Engineer: Let's set out the two chains first. The target is UPF0311 protein SZ64_09925, from Pseudomonadota: MRLELALEMQLTLGPRMHIHMDGYTRGAVLIEAGTFHGPGISGRIVPGSGGDFPLVQEDGNGRFESQYLLETDDGAFILKRSTGIRHAPPEVVAKLLAREDVDPASYYMRMTPRFEAPAGPYEWLNRTIFVGVGQRNPNGSLFHFWKVV
The binder is a 71-residue minibinder, and this is its starting design: NEEKKRQLEILKKIVKALAKPQRALKKLRAGVASSGDGDPAMLKAIDALLRPVNRSMRPVFILAEEIADSN

Computed backbone of the complex, before any changes:
Amino acid sequence: MRLELALEMQLTLGPRMHIHMDGYTRGAVLIEAGTFHGPGISGRIVPGSGGDFPLVQEDGNGRFESQYLLETDDGAFILKRSTGIRHAPPEVVAKLLAREDVDPASYYMRMTPRFEAPAGPYEWLNRTIFVGVGQRNPNGSLFHFWKVV
Amino acid sequence: NEEKKRQLEILKKIVKALAKPQRALKKLRAGVASSGDGDPAMLKAIDALLRPVNRSMRPVFILAEEIADSN
């Protein structure tokens, strides 16, 4: 069993919103823009099609819950749903929340995206398991999605 | 601005100070859990000490993010 890089995705995130619950915070951020590319696939994130709604625990660690649409350069729509985990030592969490550039090796940011693609050249997405690696930057997020072969 | 940066530095120092007792309690918990006896009452007591430490960090994290995102 091997991992092969399938997609690179760069997102631009909108303003963050929060619901402060008893014992956790539900975050919300809409995806304003983005691009993705890989072997035989490229395109853009459909603006306004979704976002990420993480559950943030008391220690600042969290779980991703995202959904949004991809549109390929040739016009196919693909639904992406993803769950994932971010955790780090408290000092690193504080730096991330303060919007500092942080070495990606100092935190854990991993997800499992799932796709719904139409019949045709992207149909392989429906029959493939993926794992993802993410990193933060000041204005967005960069992801690499690896297929299990 | 400079005041925003100063406030964020203070909050980061507070997190660093809270992280020390957190790490100590996690180490104690790991030692108790691995002793082969795994006394459930002792583990529960340690978790009860960890909870207020984690709860104290949360408002600091919330404030740090709010300051960082302010105009």
Where do they meet?

Analyst: Two binder helices cover the site. On the target, one helix offers P90, E91, V93, A94, L97 and A98; strands offer H18, H20, M21, Y24 and T25; E58, D59, G60, R99 and E100 lie nearby. It is a small, greasy helix face ringed by charged and polar groups. Both the structures and the effects on binding here are a prediction model's reasonable guesses; nothing has been measured.

Engineer: The first step is Q22Y/F61Y. How does it stack up against the running best, which for now is the start?

Analyst: Behind it, by prediction, so the start stays. On helix 1, Q22 only brushes the target's D59 and P90. On helix 2, F61 sits against D59, G60, P90, V93, A94 and L97. The variant has no reliable modelled pose, so its new contacts are unknown. Tyrosine's extra hydroxyl may suit F61's largely greasy surroundings poorly, but the pair can't be separated.

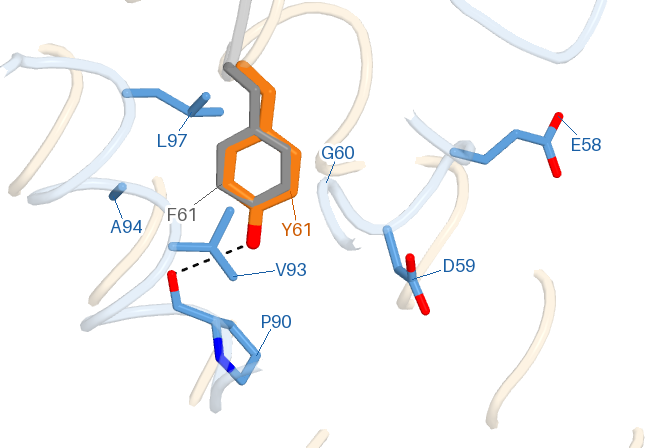
F61Y beside target residues E58, D59, G60, P90, V93, A94 and L97, with the old side chain gray, the new one orange and the target blue. The close-ups each come from a single predicted structure, whose polar contacts are dashed; the text follows the consensus of the predictions, so the two can differ.

Engineer: Does F61Y/I62F strengthen the binding of the binder to the target?

Analyst: No, binding is predicted to get far weaker, and the start is kept. F61 has the broad contact just described, while its helix 2 neighbor I62 rests on the target's H20. Again the variant can't be placed with confidence. One possible reason is that F61Y adds polarity while I62F adds bulk.

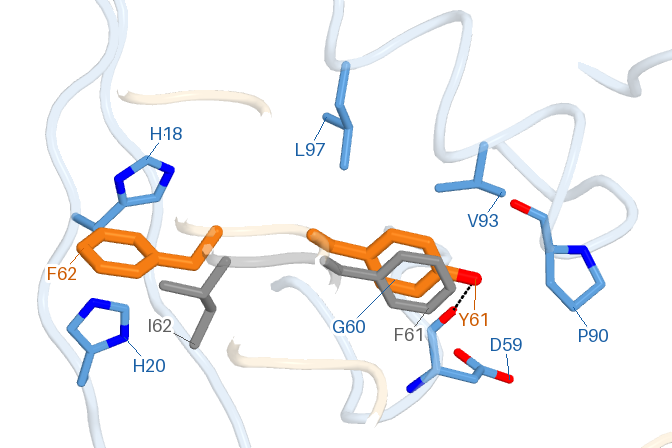
F61Y and I62F beside target residues H18, H20, D59, G60, P90, V93 and L97.

Engineer: Next is R58Y/F61L. Should I expect it to leave binding intact, or change it?

Analyst: Change it, much for the worse, according to the predictions; the start remains. R58, on helix 2, hydrogen-bonds to the backbone of the target's M21 and Y24 and to T25, and lies against Y24 and E58. Tyrosine lacks arginine's positive charge, and leucine lacks phenylalanine's ring. Either could contribute, but with no dependable pose the cause stays open.

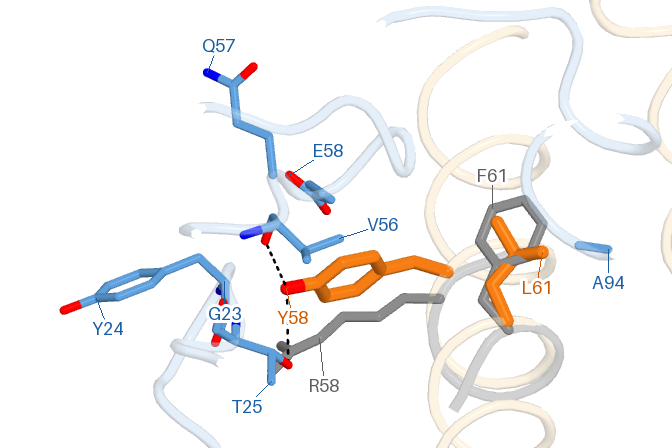
R58Y and F61L beside target residues G23, Y24, T25, V56, Q57, E58 and A94.

Engineer: What does R58N/E65T do to the binder's affinity for the target?

Analyst: Lowers it by a wide margin, in the model's estimate, so the start holds. R58 has the hydrogen bonds above. E65, also on helix 2, hydrogen-bonds to H18, touches L97 and pairs with the positive R99. Both substitutions put a shorter, uncharged side chain where a charged one was, which probably costs some of those contacts, though the variant's own pose is unclear.

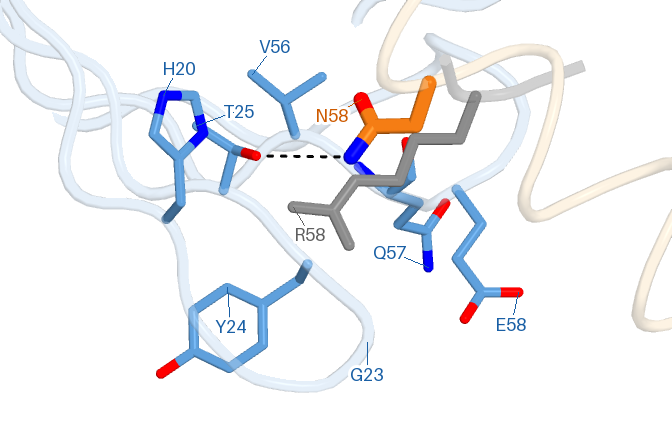
R58N beside target residues H20, G23, Y24, T25, V56, Q57 and E58.

Engineer: Would the E9R/R58Q variant bind the target more tightly or more loosely than the running best does?

Analyst: More loosely, by prediction; the start is retained. E9, on helix 1, is near the target's E100, and the two negative charges should repel. Arginine would reverse that charge, yet the pair still ranks worse. Losing the positive charge at 58 is a plausible reason, but no trustworthy pose confirms it.

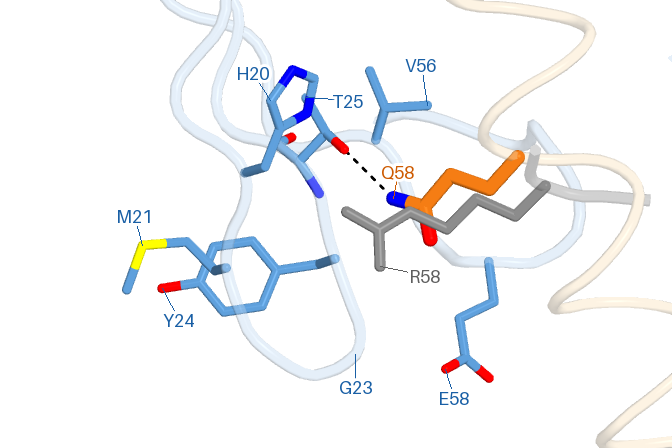
R58Q beside target residues H20, M21, G23, Y24, T25, V56 and E58.

Engineer: Does S56G/F61Y hurt the binder's binding?

Analyst: Yes, it is predicted to hurt it badly, and the start stays in place. S56, on helix 2, has no steady contact with the target, whereas F61 has its wide one. Glycine makes helices more flexible, and tyrosine brings a polar group to F61's position; either might matter. The model settles on no clear pose for the variant.

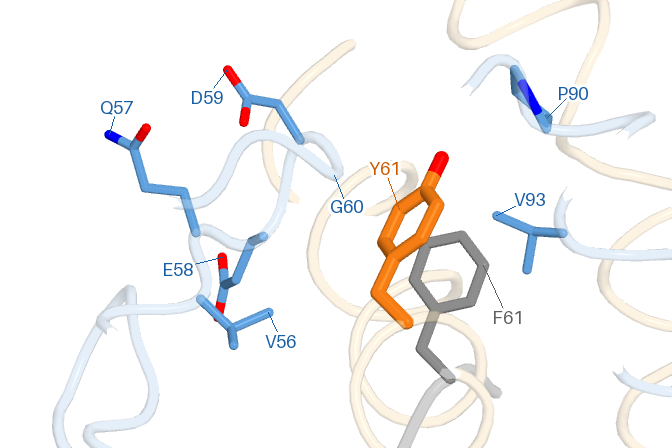
F61Y beside target residues V56, Q57, E58, D59, G60, P90 and V93.

Engineer: How does R23K/F61L compare with the running best on binding?

Analyst: Far behind it, in the predictions, so the start carries on. R23, on helix 1, forms a salt bridge with the target's E91. Lysine keeps the positive charge, so the loss of the ring at F61 is the likelier suspect. That is only an inference, as the two changes came together and the pose is uncertain.

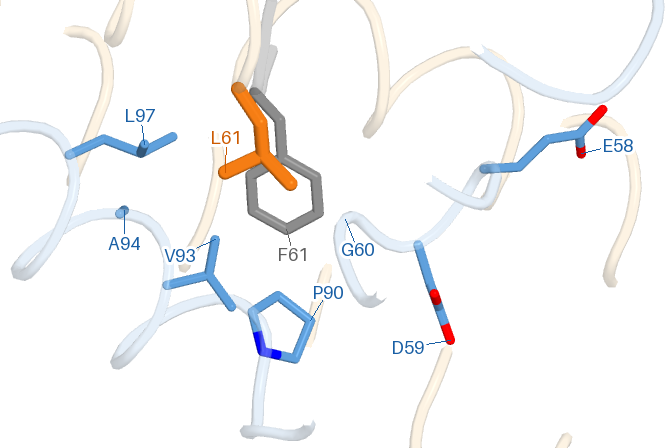
F61L beside target residues E58, D59, G60, P90, V93, A94 and L97.

Engineer: Does A64I/E65M strengthen binding?

Analyst: Yes, binding is predicted to be far stronger, and this variant becomes the running best. On helix 2, A64 hardly meets L97, while I64 reaches A94, L97 and A98. M65 gives up E65's salt bridge with R99 and hydrogen bond to H18, but touches H18, T25 and L97. Elsewhere, E66 gains a hydrogen bond to H20 and D69 one to H18, while R55 no longer lies against E58. More greasy contact with the target helix probably outweighs the lost charge pair, though the two substitutions can't be scored apart.

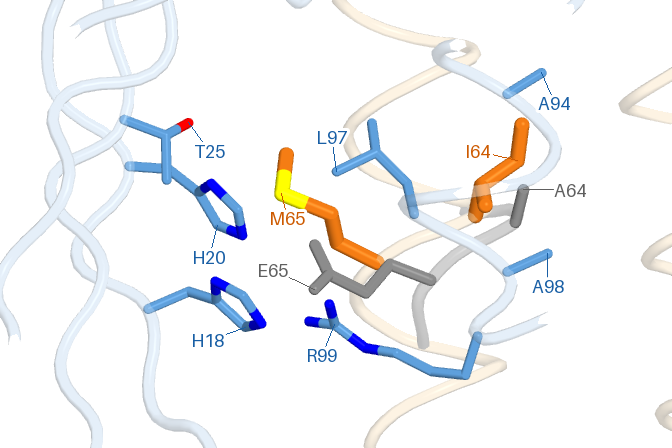
A64I and E65M beside target residues H18, H20, T25, A94, L97, A98 and R99.

Engineer: On that new background, should I expect K12L/R58M to leave binding intact, or change it?

Analyst: Leave it about the same, by prediction; the A64I/E65M design is kept. K12, on helix 1, forms a salt bridge with the target's E100 and touches K95; L12 trades this for A94 and K95. M58 drops R58's hydrogen bonds and leans on T25, V56 and E58. Added greasy contact may offset the lost polar ones, but the net result doesn't show what each change does alone.

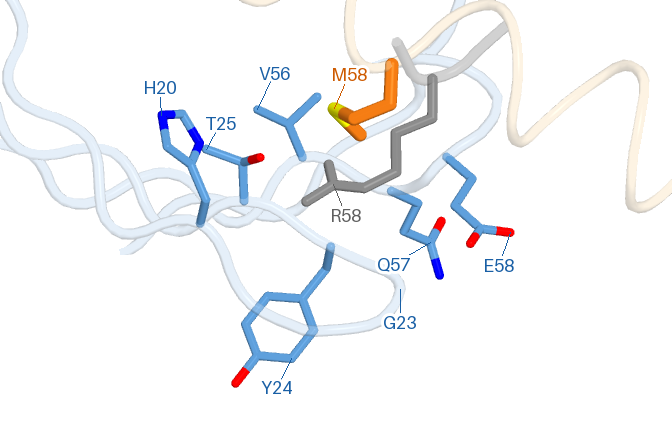
R58M beside target residues H20, G23, Y24, T25, V56, Q57 and E58.

Engineer: What does L8E/R58Q do to the binder's affinity?

Analyst: Lowers it, in the model's view, so the running best is unchanged. L8, on helix 1, rests on the target's A98; E8 has no steady contact. Q58 still hydrogen-bonds to the backbone of M21, G23 and Y24, but loses the bond to T25. K12 also loses its packing on K95 and E100, although D69 gains a salt bridge with R16. A charged side chain probably suits the spot beside A98 poorly.

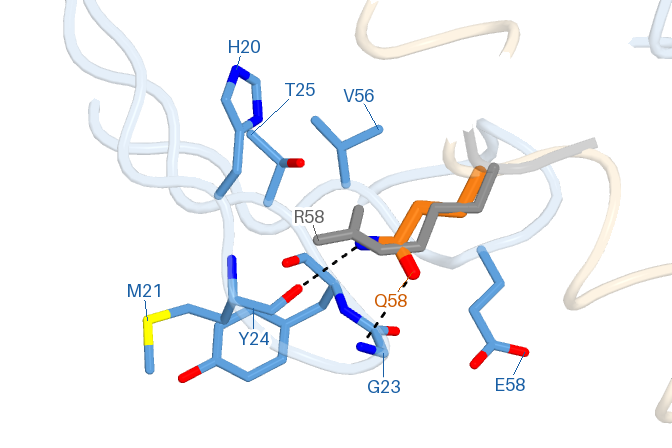
R58Q beside target residues H20, M21, G23, Y24, T25, V56 and E58.

Engineer: Would Q22I/R55F bind more tightly or more loosely than the running best?

Analyst: Much more loosely, by prediction, and it isn't carried forward. Q22 now touches the target's P90, and R55, at the start of helix 2, forms a salt bridge with E58. Phenylalanine can't make that charge pair, which may explain the drop. The variant's actual pose is unsettled.

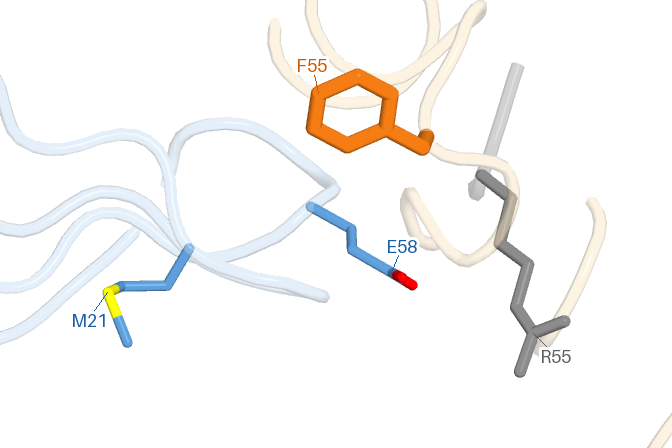
R55F, laid onto the earlier design's pose, beside target residues M21 and E58.

Engineer: Does L8M/R55Y hurt binding?

Analyst: Yes, severely, according to the predictions; the running best stays. M8 keeps L8's contact with A98, but Y55 loses the salt bridge and just grazes E58. K12 also loses contact with K95, and R58 with G23. The missing charge pair at 55 is the likelier cause, though the substitutions were not tested singly.

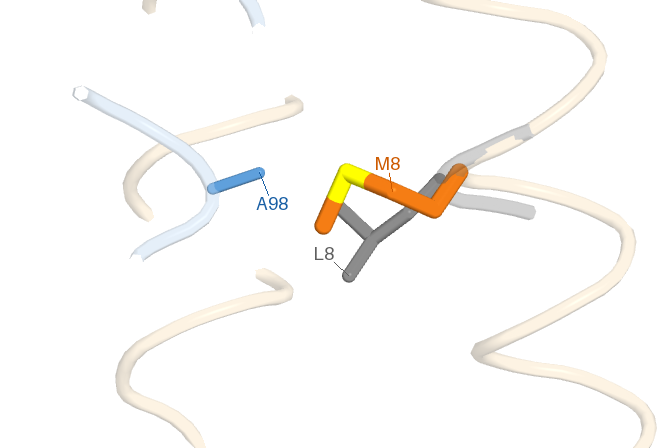
L8M beside target residue A98.

Engineer: How does I64M/A68V stack up against the running best?

Analyst: Behind it, in the predicted ranking, so I64 and A68 remain. M64 touches only A94, where I64 also meets L97 and A98. Farther along helix 2, V68 shifts from A98 to R99. L8 loses A98 too. The binder appears to give up greasy contact around A98.

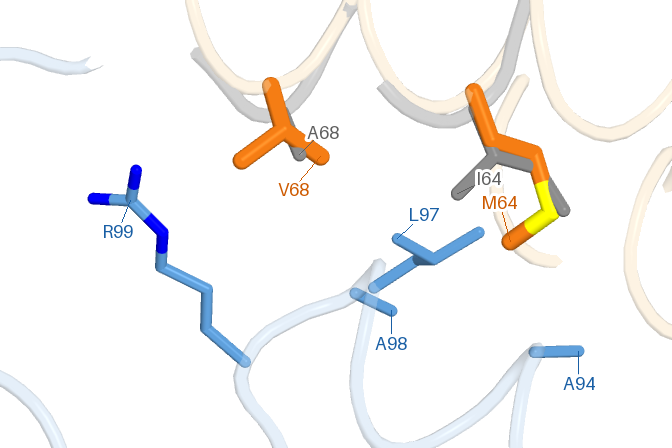
I64M and A68V beside target residues A94, L97, A98 and R99.

Engineer: Does E9K/V15Y strengthen binding?

Analyst: No, it is predicted to weaken it greatly, and the running best holds. E9K would swap a like charge near E100 for an opposite one. V15, on helix 1, nestles against the target's P90 and A94, where tyrosine may simply be too large. No firm pose is available to test that.

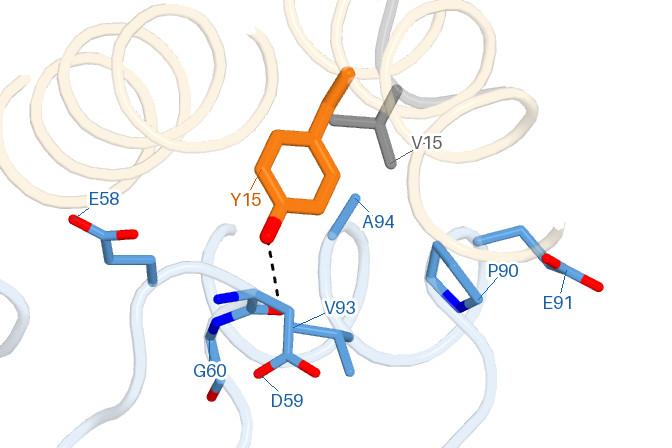
V15Y beside target residues E58, D59, G60, P90, E91, V93 and A94.

Engineer: Should I expect L8I/A19P to leave binding intact, or change it?

Analyst: Change it, far for the worse, by prediction, so neither substitution is kept. L8 meets A98, and A19, in helix 1, meets P90 and E91. Proline tends to break a helix when placed inside one, so A19P probably disturbs the binder itself. The variant has no well-defined pose.

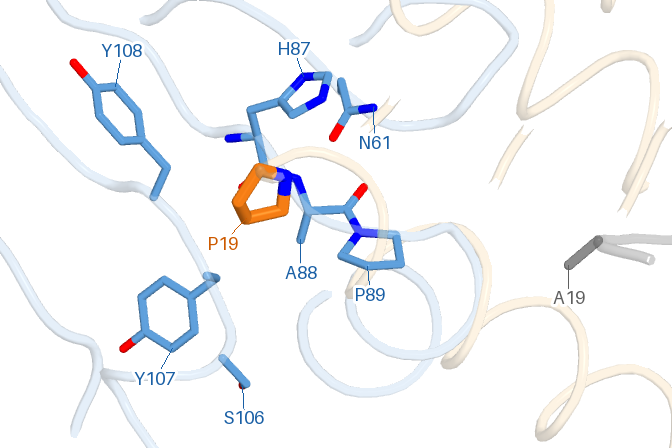
A19P, laid onto the earlier design's pose, beside target residues N61, H87, A88, P89, S106, Y107 and Y108.

Engineer: What does K12Y/Q22Y do to affinity?

Analyst: Raises it, by prediction, and this variant becomes the running best. Y12 loses K12's salt bridge with E100 but hydrogen-bonds to that residue and spreads over A94, K95, A98 and E100. Y22 hydrogen-bonds to D59 and touches it as well as P90. D69 gains a salt bridge with R16, while K16 loses E91 and M65 loses T25. Tyrosine can offer both a ring and a hydroxyl, which seems to fit these mixed surroundings, though the two gains can't be divided.

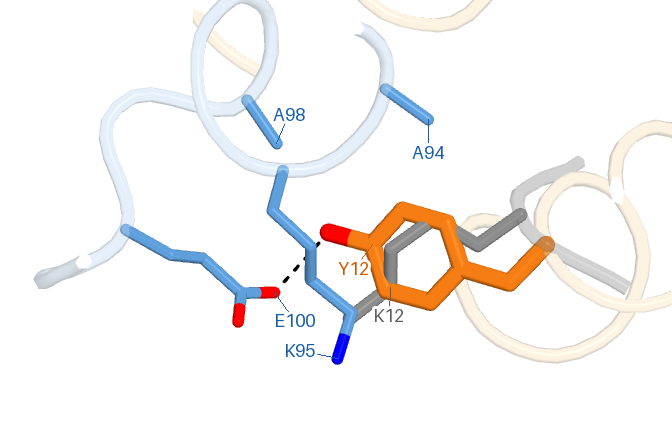
K12Y beside target residues A94, K95, A98 and E100.

Engineer: So which design finishes as the overall best?

Analyst: The one carrying A64I, E65M, K12Y and Q22Y, predicted to bind far better than the start: NEEKKRQLEILYKIVKALAKPYRALKKLRAGVASSGDGDPAMLKAIDALLRPVNRSMRPVFILIMEIADSN

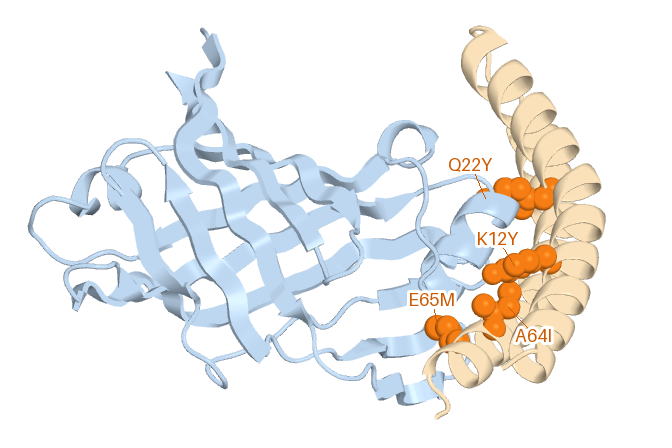
The whole final complex, with the target pale blue, the binder pale orange and the side chains that differ from the start as orange spheres.

Engineer: What, then, does this target want from a binder?

Analyst: The predictions favor a greasy core against the target's P90, A94, L97 and A98. Keep F61, since every pair that replaced it with tyrosine or leucine ranked worse, though never tested alone. I64 and M65 suit that helix face, with small V15 and A19 beside it; avoid proline at 19 and be wary of bulk at 15. At position 8, leucine is the safe choice and a charge looks risky.

Around the rim, tyrosines at 12 and 22 can combine ring contact with hydrogen bonds to E100 and D59. R58 remains the best-supported choice for the strand backbone and T25: asparagine, glutamine and tyrosine all came in losing pairs, although methionine, paired with K12L, held level. R23 can pair with E91, and D69 with R16 and R99. Keep R55 too, because both pairs that put an aromatic there fell far behind, but its own share is unproven.